Design review of a minibinder for an HTH marR-type domain-containing protein from Actinomycetes

Target sequence: MRADPPGDENTTPFELMTLLRRLNVELDRFVEGFAVGHALHRTDLNAVVVIMDAARQDRPLSPGALGAQLNLSAPATTALLNRLEQAGHIERSRSTTDRRKVELSLHEQAVTLAGSFFAPLARQLSAVLERFSEEERALIRRFLTESTEATMRAREESTGPGGRESAPAPPPAG

Starting binder sequence: SKEEIEKIIEKYEKMRERAEKELEKRLEEAGGDKEKEIFYFGENFYEMFLLEKSEQQEIEEVL

Predicted complex (target, then binder):
Amino acid sequence: MRADPPGDENTTPFELMTLLRRLNVELDRFVEGFAVGHALHRTDLNAVVVIMDAARQDRPLSPGALGAQLNLSAPATTALLNRLEQAGHIERSRSTTDRRKVELSLHEQAVTLAGSFFAPLARQLSAVLERFSEEERALIRRFLTESTEATMRAREESTGPGGRESAPAPPPAG
Amino acid sequence: SKEEIEKIIEKYEKMRERAEKELEKRLEEAGGDKEKEIFYFGENFYEMFLLEKSEQQEIEEVL
């Protein structure tokens, strides 16, 4: 329970907190619309992410390396990759530096299709931001940056392990 | 364990950092072309969605 607020606490700071929560809800709804139409099974999702990240580092995984990283047997790895490839989520190619090696990456067409789903969100947010001046966008940037950092600190205070030198949790409000 | 959760969070933060750096690089390559920028942001939103869902799943497995 918060302490009794002053007479003006219903103004800018708390209104902005409310608006931030509403924005988060709407962003979640948008993302959920994609998830309903494009759901990946639990094990498949982790594999897709690992493949994507390795390729981004210019160290694309082979099927064997993927299986080792996910602690899967060779047959389980083969079944997973066949499933992902047949569903259009990944592709296999020969390494440009060693043509004996098979390399895994996200399927280009799947990335393009998913990007098209999110492009309207990017377009709408870009249009909103373009209505603000450069000075106003700099203020928005500072607010969003500091709010993100504050949220991360709040999480650490609420759930942080004792070995990470985080500040002690504040006493209960009362 | 809380230590397992913190390791998962750190792993995904590094993945997000790499995705953000890739987006910055592609935006520079776009050279101010608004259609390319919107498309690259759209792809980045998708990649961030994948990271978010995968992180959530790994944390749930530890809890």
């Amino acid at each position: 329970m918060r302490a009794d607020p002053p007479g003006d606490e219903n103004t800018t700071p708390f209104e902005l907190m409310t608006l931030l929560r509403r924005l988060n809800v709407e962003l979640d709804r948008f993302v959920e619309g994609f998830a309903v139409g494009h759901a990946l099974h639990r094990t498949d999702l982790n594999a897709v992410v690992v493949i994507m990240d390795a390729a981004r580092q210019d160290r694309p995984l082979s099927p064997g390396a993927l299986g080792a990283q996910l602690n899967l047997s060779a047959p389980a790895t083969t079944a997973l990759l066949n499933r992902l490839e047949q569903a259009g989520h990944i592709e296999r190619s020969r390494s440009t530096t060693d043509r004996r090696k098979v390399e895994l990456s996200l399927h280009e067409q799947a990335v393009t299709l998913a990007g098209s789903f999110f492009a309207p969100l990017a377009r709408q947010l870009s249009a909103v931001l373009e209505r603000f001046s450069e000075e106003e966008r700099a203020l928005i940037r500072r607010f969003l940056t500091e709010s993100t950092e504050a949220t991360m600190r709040a999480r650490e205070e609420s759930t942080g392990p004792g070995g990470r030198e985080s500040a002690p949790a504040p006493p209960p409000a009362g | 364990s809380k230590e397992e959760i913190e390791k998962i969070i750190e792993k995904y933060e590094k993945m997000r950092e790499r995705a953000e750096k890739e987006l910055e690089k592609r935006l520079e390559e776009a050279g101010g072309d608004k259609e390319k920028e919107i498309f690259y942001f759209g792809e980045n939103f998708y990649e961030m969605f994948l990271l978010e869902k995968s992180e959530q799943q790994e944390i749930e497995e530890v809890l």

All structures and binding effects described here were computed rather than observed.

Round 1. Swapped into the starting design, the E58Q change was predicted to leave binding about the same. Glu58, on the binder's second helix, only grazed the target's Asn46, and glutamine did likewise. The negative charge seemed to matter little at so marginal a contact, and the starting design remained the baseline.

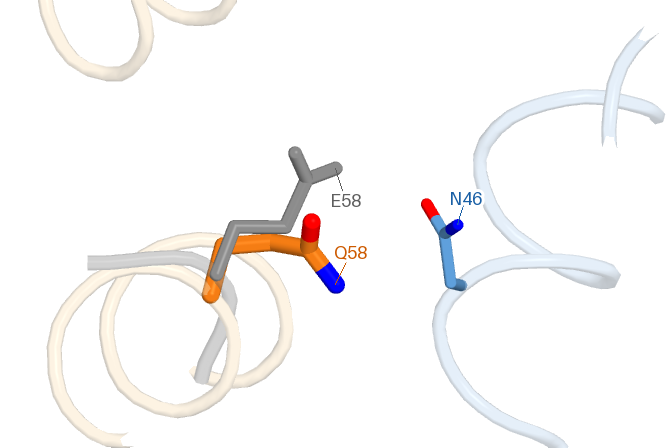
E58Q beside the target's Asn46, with the old side chain in gray, the new one in orange and target residues in blue. These views use one predicted model apiece and draw its polar contacts as dashes; the text goes by what most predictions agree on, which may be fewer bonds.

Round 2. For A19L, Q57Y and E61A together, the computed verdict was beneficial. On the binder's first helix, Leu19 rested against the target's Arg56, which alanine had hardly reached. On the second, Tyr57 lay against the target's Arg42 and Leu45, whereas glutamine had met only Arg42, hydrogen bonding to its backbone. Ala61 gave up a salt bridge to Arg42. Elsewhere, the binder's Glu43 gained a hydrogen bond to the target's Thr112. Added nonpolar contact may have outweighed the lost bridge, though no single change could be credited. All three entered the baseline.

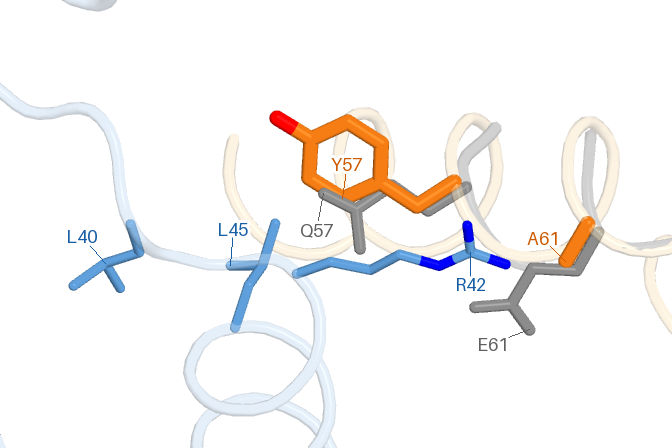
Q57Y and E61A with the target's Leu40, Arg42 and Leu45.

Round 3. With F41Y, F45Y and S54R, the binder was predicted to grip the target about as well as the baseline. On its second helix, Tyr41 made firmer contact with the target's Ala122, Tyr45 added Val31 to its contacts with Phe118 and Leu121, and Arg54 hydrogen bonded to Asn46. However, the binder's Met15 and Leu51 both came away from the target's Val49. Gains and losses may have cancelled, and none of the changes was kept.

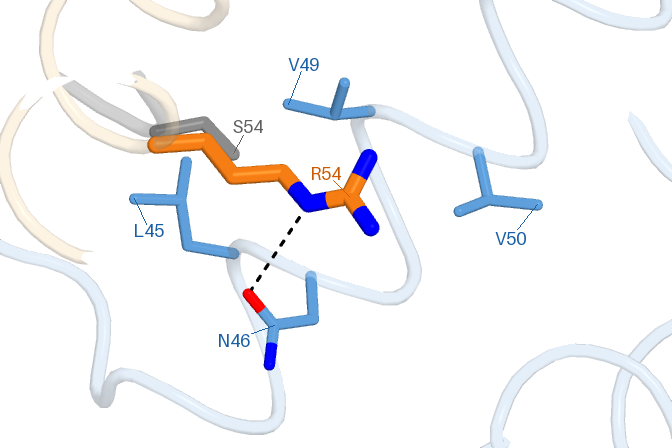
S54R with the target's Leu45, Asn46, Val49 and Val50.

Round 4. The binding outlook for Q56N was likely negative. Neither glutamine nor the shorter asparagine at this second-helix position touched the target steadily, so direct contacts did not explain the result. The binder's Glu43 lost its hold on the target's Thr112 and its Leu50 left Leu45, although its Ser54 gained a hydrogen bond to Asn46. Asparagine favors helices less than glutamine does, which may have unsettled this one. Gln56 stayed.

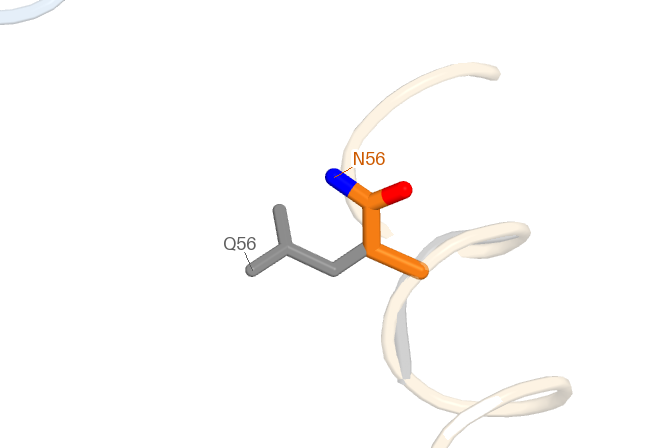
Q56N, with no target residue near enough to be drawn.

Round 5. The complex bearing R18G, E43K and S54Y was predicted to be far looser than the baseline. Glycine erased the salt bridge from the binder's Arg18 to the target's Asp53, along with its contact with Gln57. Lys43 kept the target's Val111 but lost Thr112, and Tyr54 traded Leu45 for a hydrogen bond to Asn46. The bridge from the binder's Glu47 to the target's Arg56 also vanished. Losing several polar anchors while putting flexible glycine in a helix could account for the drop, but the blame could not be divided. The set was discarded.

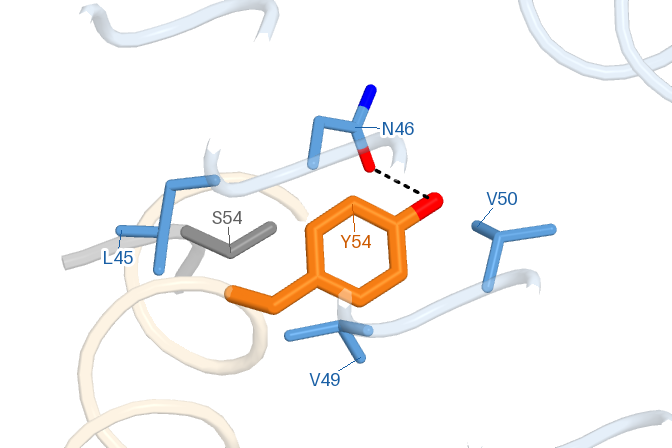
S54Y with the target's Leu45, Asn46, Val49 and Val50.

Round 6. With I38M, Y57F and E58L installed, the design was expected to be an inferior binder. The longer Met38 shifted from the target's Ala119 toward Ala122 and Ser126, keeping Arg123. Phe57 exchanged the target's Leu45 for Thr43, and Leu58 settled against Asn46. Despite new contacts elsewhere, the binder's Lys34 lost its salt bridge to the target's Glu130 and its Glu43 let go of Thr112. The second helix may have seated less well, and the baseline stood.

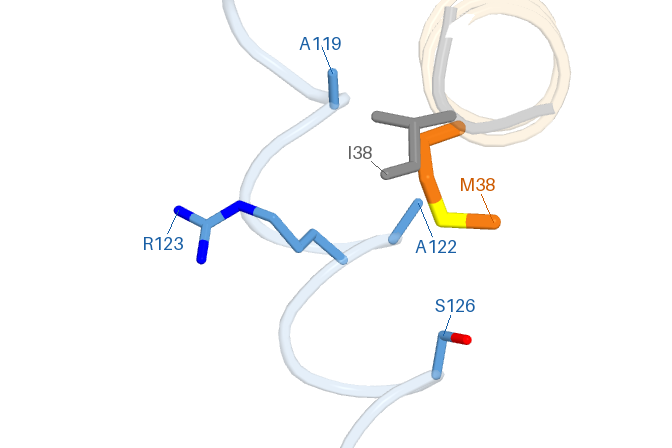
I38M with the target's Ala119, Ala122, Arg123 and Ser126.

Round 7. Introduced into the baseline, F49W made no appreciable difference to predicted binding. Tryptophan covered the same target residues as the binder's Phe49, namely Val31, Phe34 and Ala35. This hydrophobic patch apparently had room for a larger aromatic side chain but did not reward it, so phenylalanine was retained.

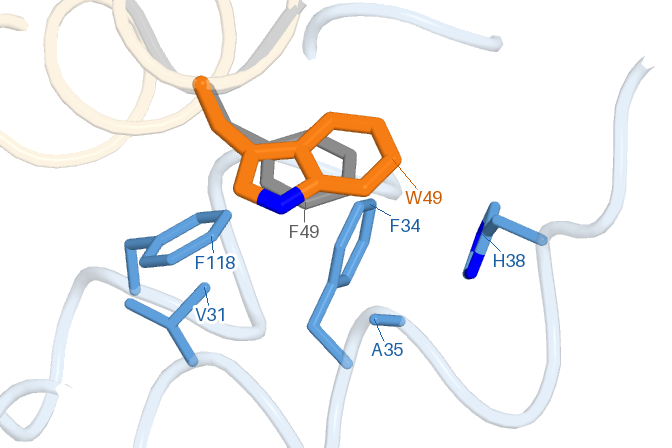
F49W with the target's Val31, Phe34, Ala35, His38 and Phe118.

Round 8. The computed verdict on N44H was favorable. Neither side chain at this position on the binder's second helix made steady contact with the target, and the only difference elsewhere was that the binder's Lys2 left the target's Thr159. The contacts therefore offered no explanation. Replacing asparagine might have steadied the helix, but that was conjecture. His44 joined the baseline.

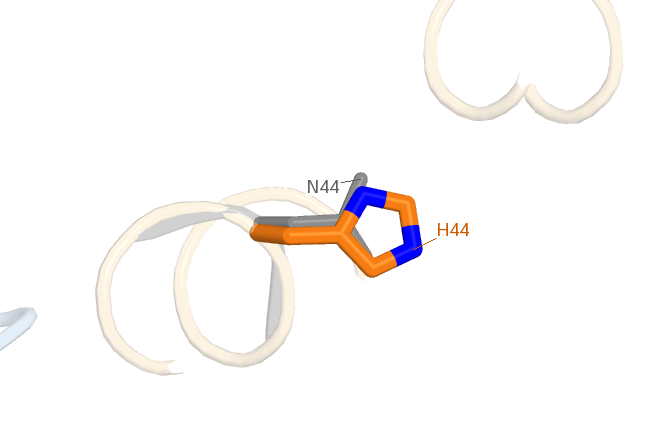
N44H, which has no target residue close enough to show.

Round 9. With E43L, the binder was predicted to hold the target less well. The binder's Glu43 had lain against the target's Val111 and Thr112, hydrogen bonding to the latter, while leucine kept only Val111. The binder's Tyr46 also lost Val111, and new contacts from its Ile38 and Phe39 did not compensate. This lone change suggested that the site preferred a side chain able to accept a hydrogen bond from threonine. Glu43 stayed.

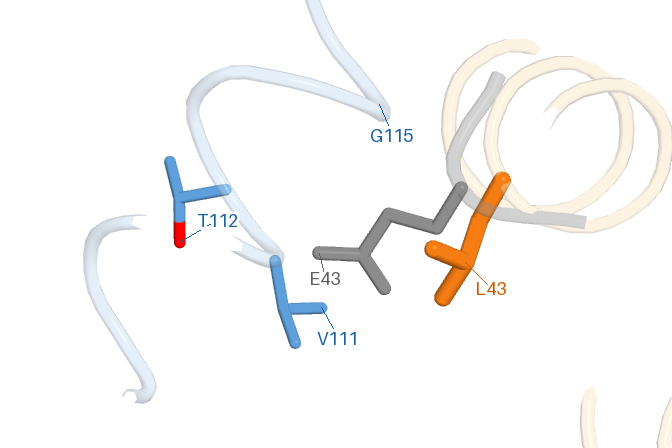
E43L with the target's Val111, Thr112 and Gly115.

Round 10. For A30S, E43L and M48Q, the binding outlook was likely unfavorable. Binder positions 30 and 48 had no lasting contact with the target before or after. Leu43 again forfeited Thr112, while the binder's Tyr46, Phe49 and Leu50 lost the target's Val111, Phe118 and Leu45, respectively. Given round 9, E43L could have been enough to cause the decline, leaving the other two effects unknown. Nothing was carried forward.

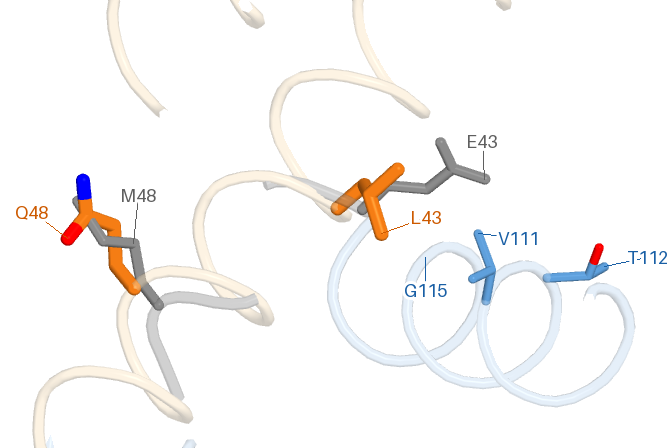
E43L and M48Q, with the target's Val111, Thr112 and Gly115 drawn.

Round 11. The complex formed with E22D, E43L and L51N was likely looser than the baseline. Asp22, on the binder's first helix, turned a simple contact with the target's Arg56 into a salt bridge. Leu43 once more lacked the bond to Thr112, and polar Asn51 only brushed the target's Val49, where leucine had covered both Val49 and Met52. The new bridge apparently could not offset these losses, although E43L obscured what the other changes did. All three were dropped.

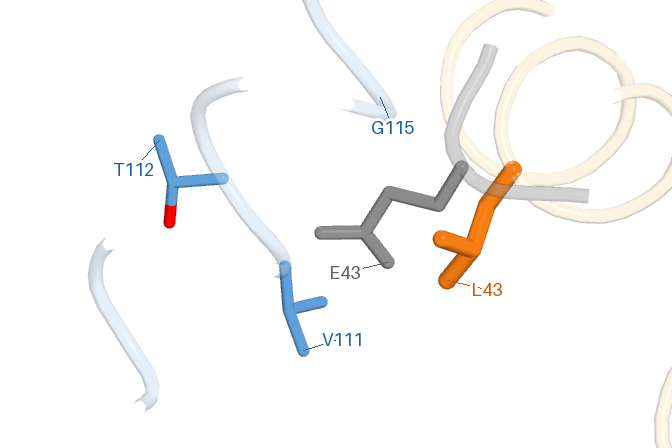
E43L shown among the target's Val111, Thr112 and Gly115.

Round 12. With F49K installed, the design was predicted to be a far poorer binder. The binder's Phe49 had sat among the target's Val31, Phe34, Ala35 and Phe118, whereas lysine reached only Val31 and Val36. The binder's Glu43 also lost the target's Thr112. Since tryptophan had been tolerated, the likely cause was replacing a broad aromatic face with a slender, charged chain in a hydrophobic patch. Phe49 was kept.

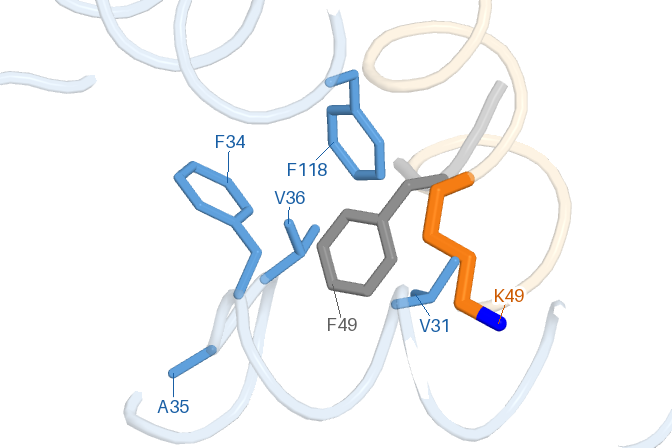
F49K with the target's Val31, Phe34, Ala35, Val36 and Phe118.

Round 13. Placed in the baseline, A61E did little to predicted binding. The restored glutamate near the binder's C-terminus only skimmed the target's Arg42, as alanine had, and the original salt bridge did not return. This suggested that E61A had contributed little to the gain in round 2. Ala61 remained.

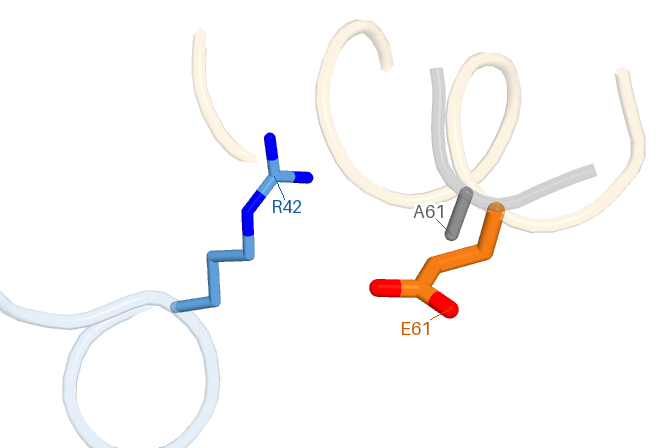
A61E beside the target's Arg42.

Round 14. Computationally, L19A was judged inconsequential. Returning to alanine left the binder's position 19 scarcely touching the target's Arg56, but also moved the binder's Arg26 away from that like charge. With rounds 13 and 14 both neutral, Tyr57 became the likeliest source of the round 2 gain, although Q57Y had not been tested alone. The baseline kept Leu19.

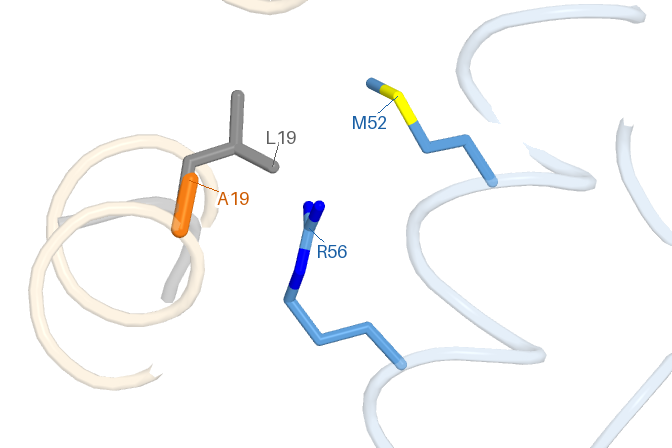
L19A with the target's Met52 and Arg56.

Round 15. With R26Q, the binder's modelled grip was about the same. Arg26, on its first helix, had been close to the target's Arg56, and neutral glutamine made no steady contact. Removing a positive charge beside another might have helped, but the repulsion was perhaps weak between such flexible side chains. The change was not adopted.

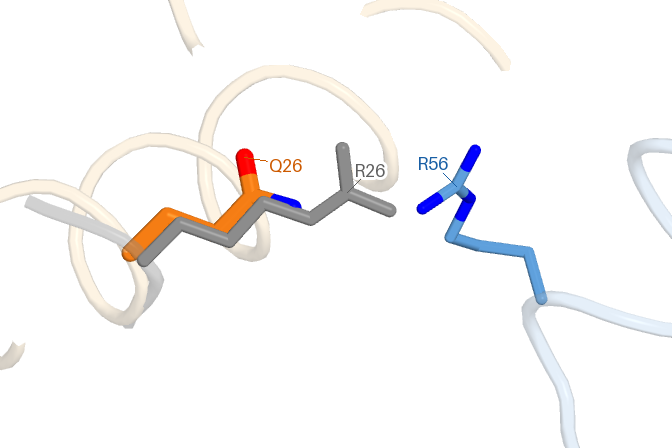
R26Q near the target's Arg56.

Round 16. The predicted outlook for G42H, F45Y and E47Q was strongly negative. The binder's Gly42 had sat lightly over the target's Gly115, Phe118, Ala119 and Ala122, and bulky histidine pressed against Gly115 and Ala119. Tyr45 kept the target's Phe118 but lost Leu121 and Ala122, while Gln47 kept Met52 but lost the salt bridge to Arg56. The binder's Ile38, Phe39 and Glu43 also shed contacts. F45Y had been tolerated in other company in round 3, so histidine wedging the helices apart or the missing charge seemed likelier causes. None was retained.

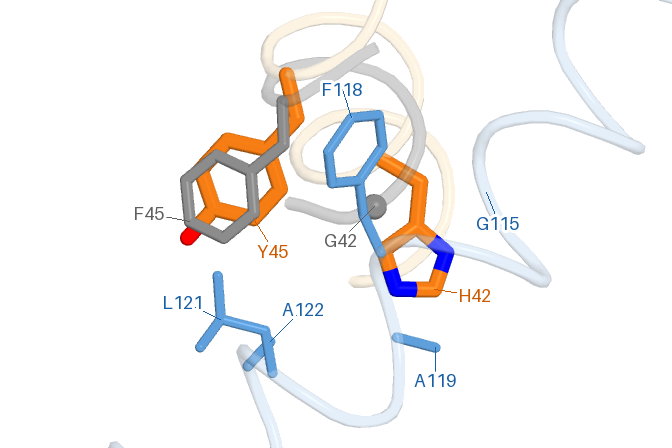
F45Y and G42H with the target's Gly115, Phe118, Ala119, Leu121 and Ala122.

Round 17. The complex bearing R18K was likely looser than the baseline. Lysine on the binder's first helix preserved both the salt bridge to the target's Asp53 and the contact with Gln57, so the contacts did not explain the loss. Arginine's broader charged group may simply have paired better with aspartate. Arg18 stayed.

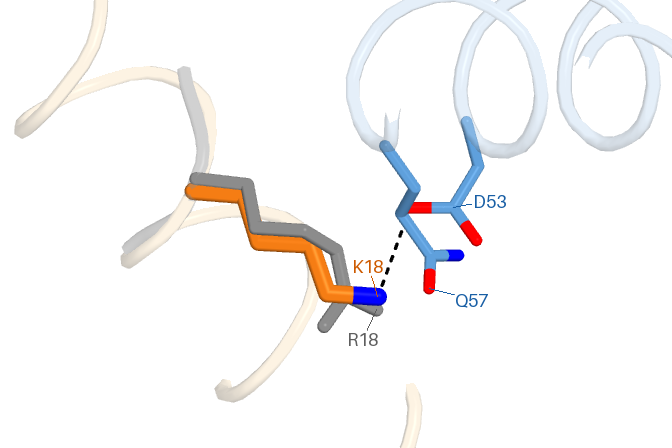
R18K with the target's Asp53 and Gln57.

The best design came from round 8 and carried A19L, N44H, Q57Y and E61A. It was predicted to bind better than the start, with a confidently modelled interface.

Final binder sequence: SKEEIEKIIEKYEKMRERLEKELEKRLEEAGGDKEKEIFYFGEHFYEMFLLEKSEQYEIEAVL

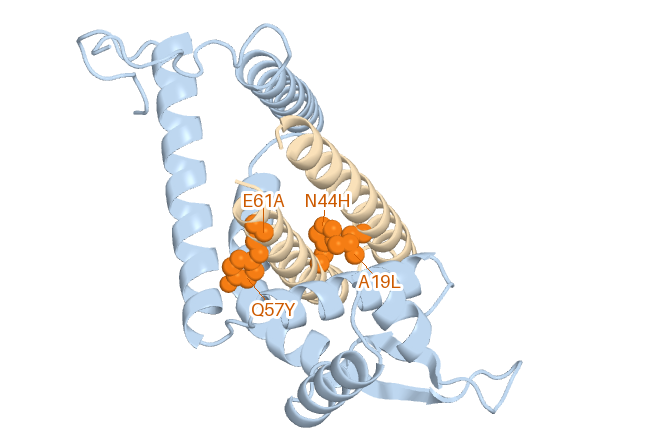
The whole final complex, with the target in pale blue, the binder in pale orange and side chains that differ from the start as orange spheres.

Overall, the predictions favored a hydrophobic second helix flanked by polar anchors. The clearest preferences on the binder were an aromatic residue at 49 for the target's Val31, Phe34, Ala35 and Phe118, glutamate at 43 for Thr112, and arginine at 18 for Asp53. The binder's Phe45 and Tyr46 completed the aromatic cluster around the target's Phe118. Less direct evidence supported tyrosine at binder position 57 against the target's Arg42 and Leu45, leucine at 51 against Val49 and Met52, glutamate at 47 for Arg56, and glycine at 42 where the helices met closely.

The predictions argued against lysine at binder positions 49 and 18, leucine at 43 and, more tentatively, bulk at 42. They also preferred histidine at 44 and glutamine at 56 to asparagine, although neither position touched the target steadily. The single changes tried at 19, 26, 58 and 61 had little computed effect.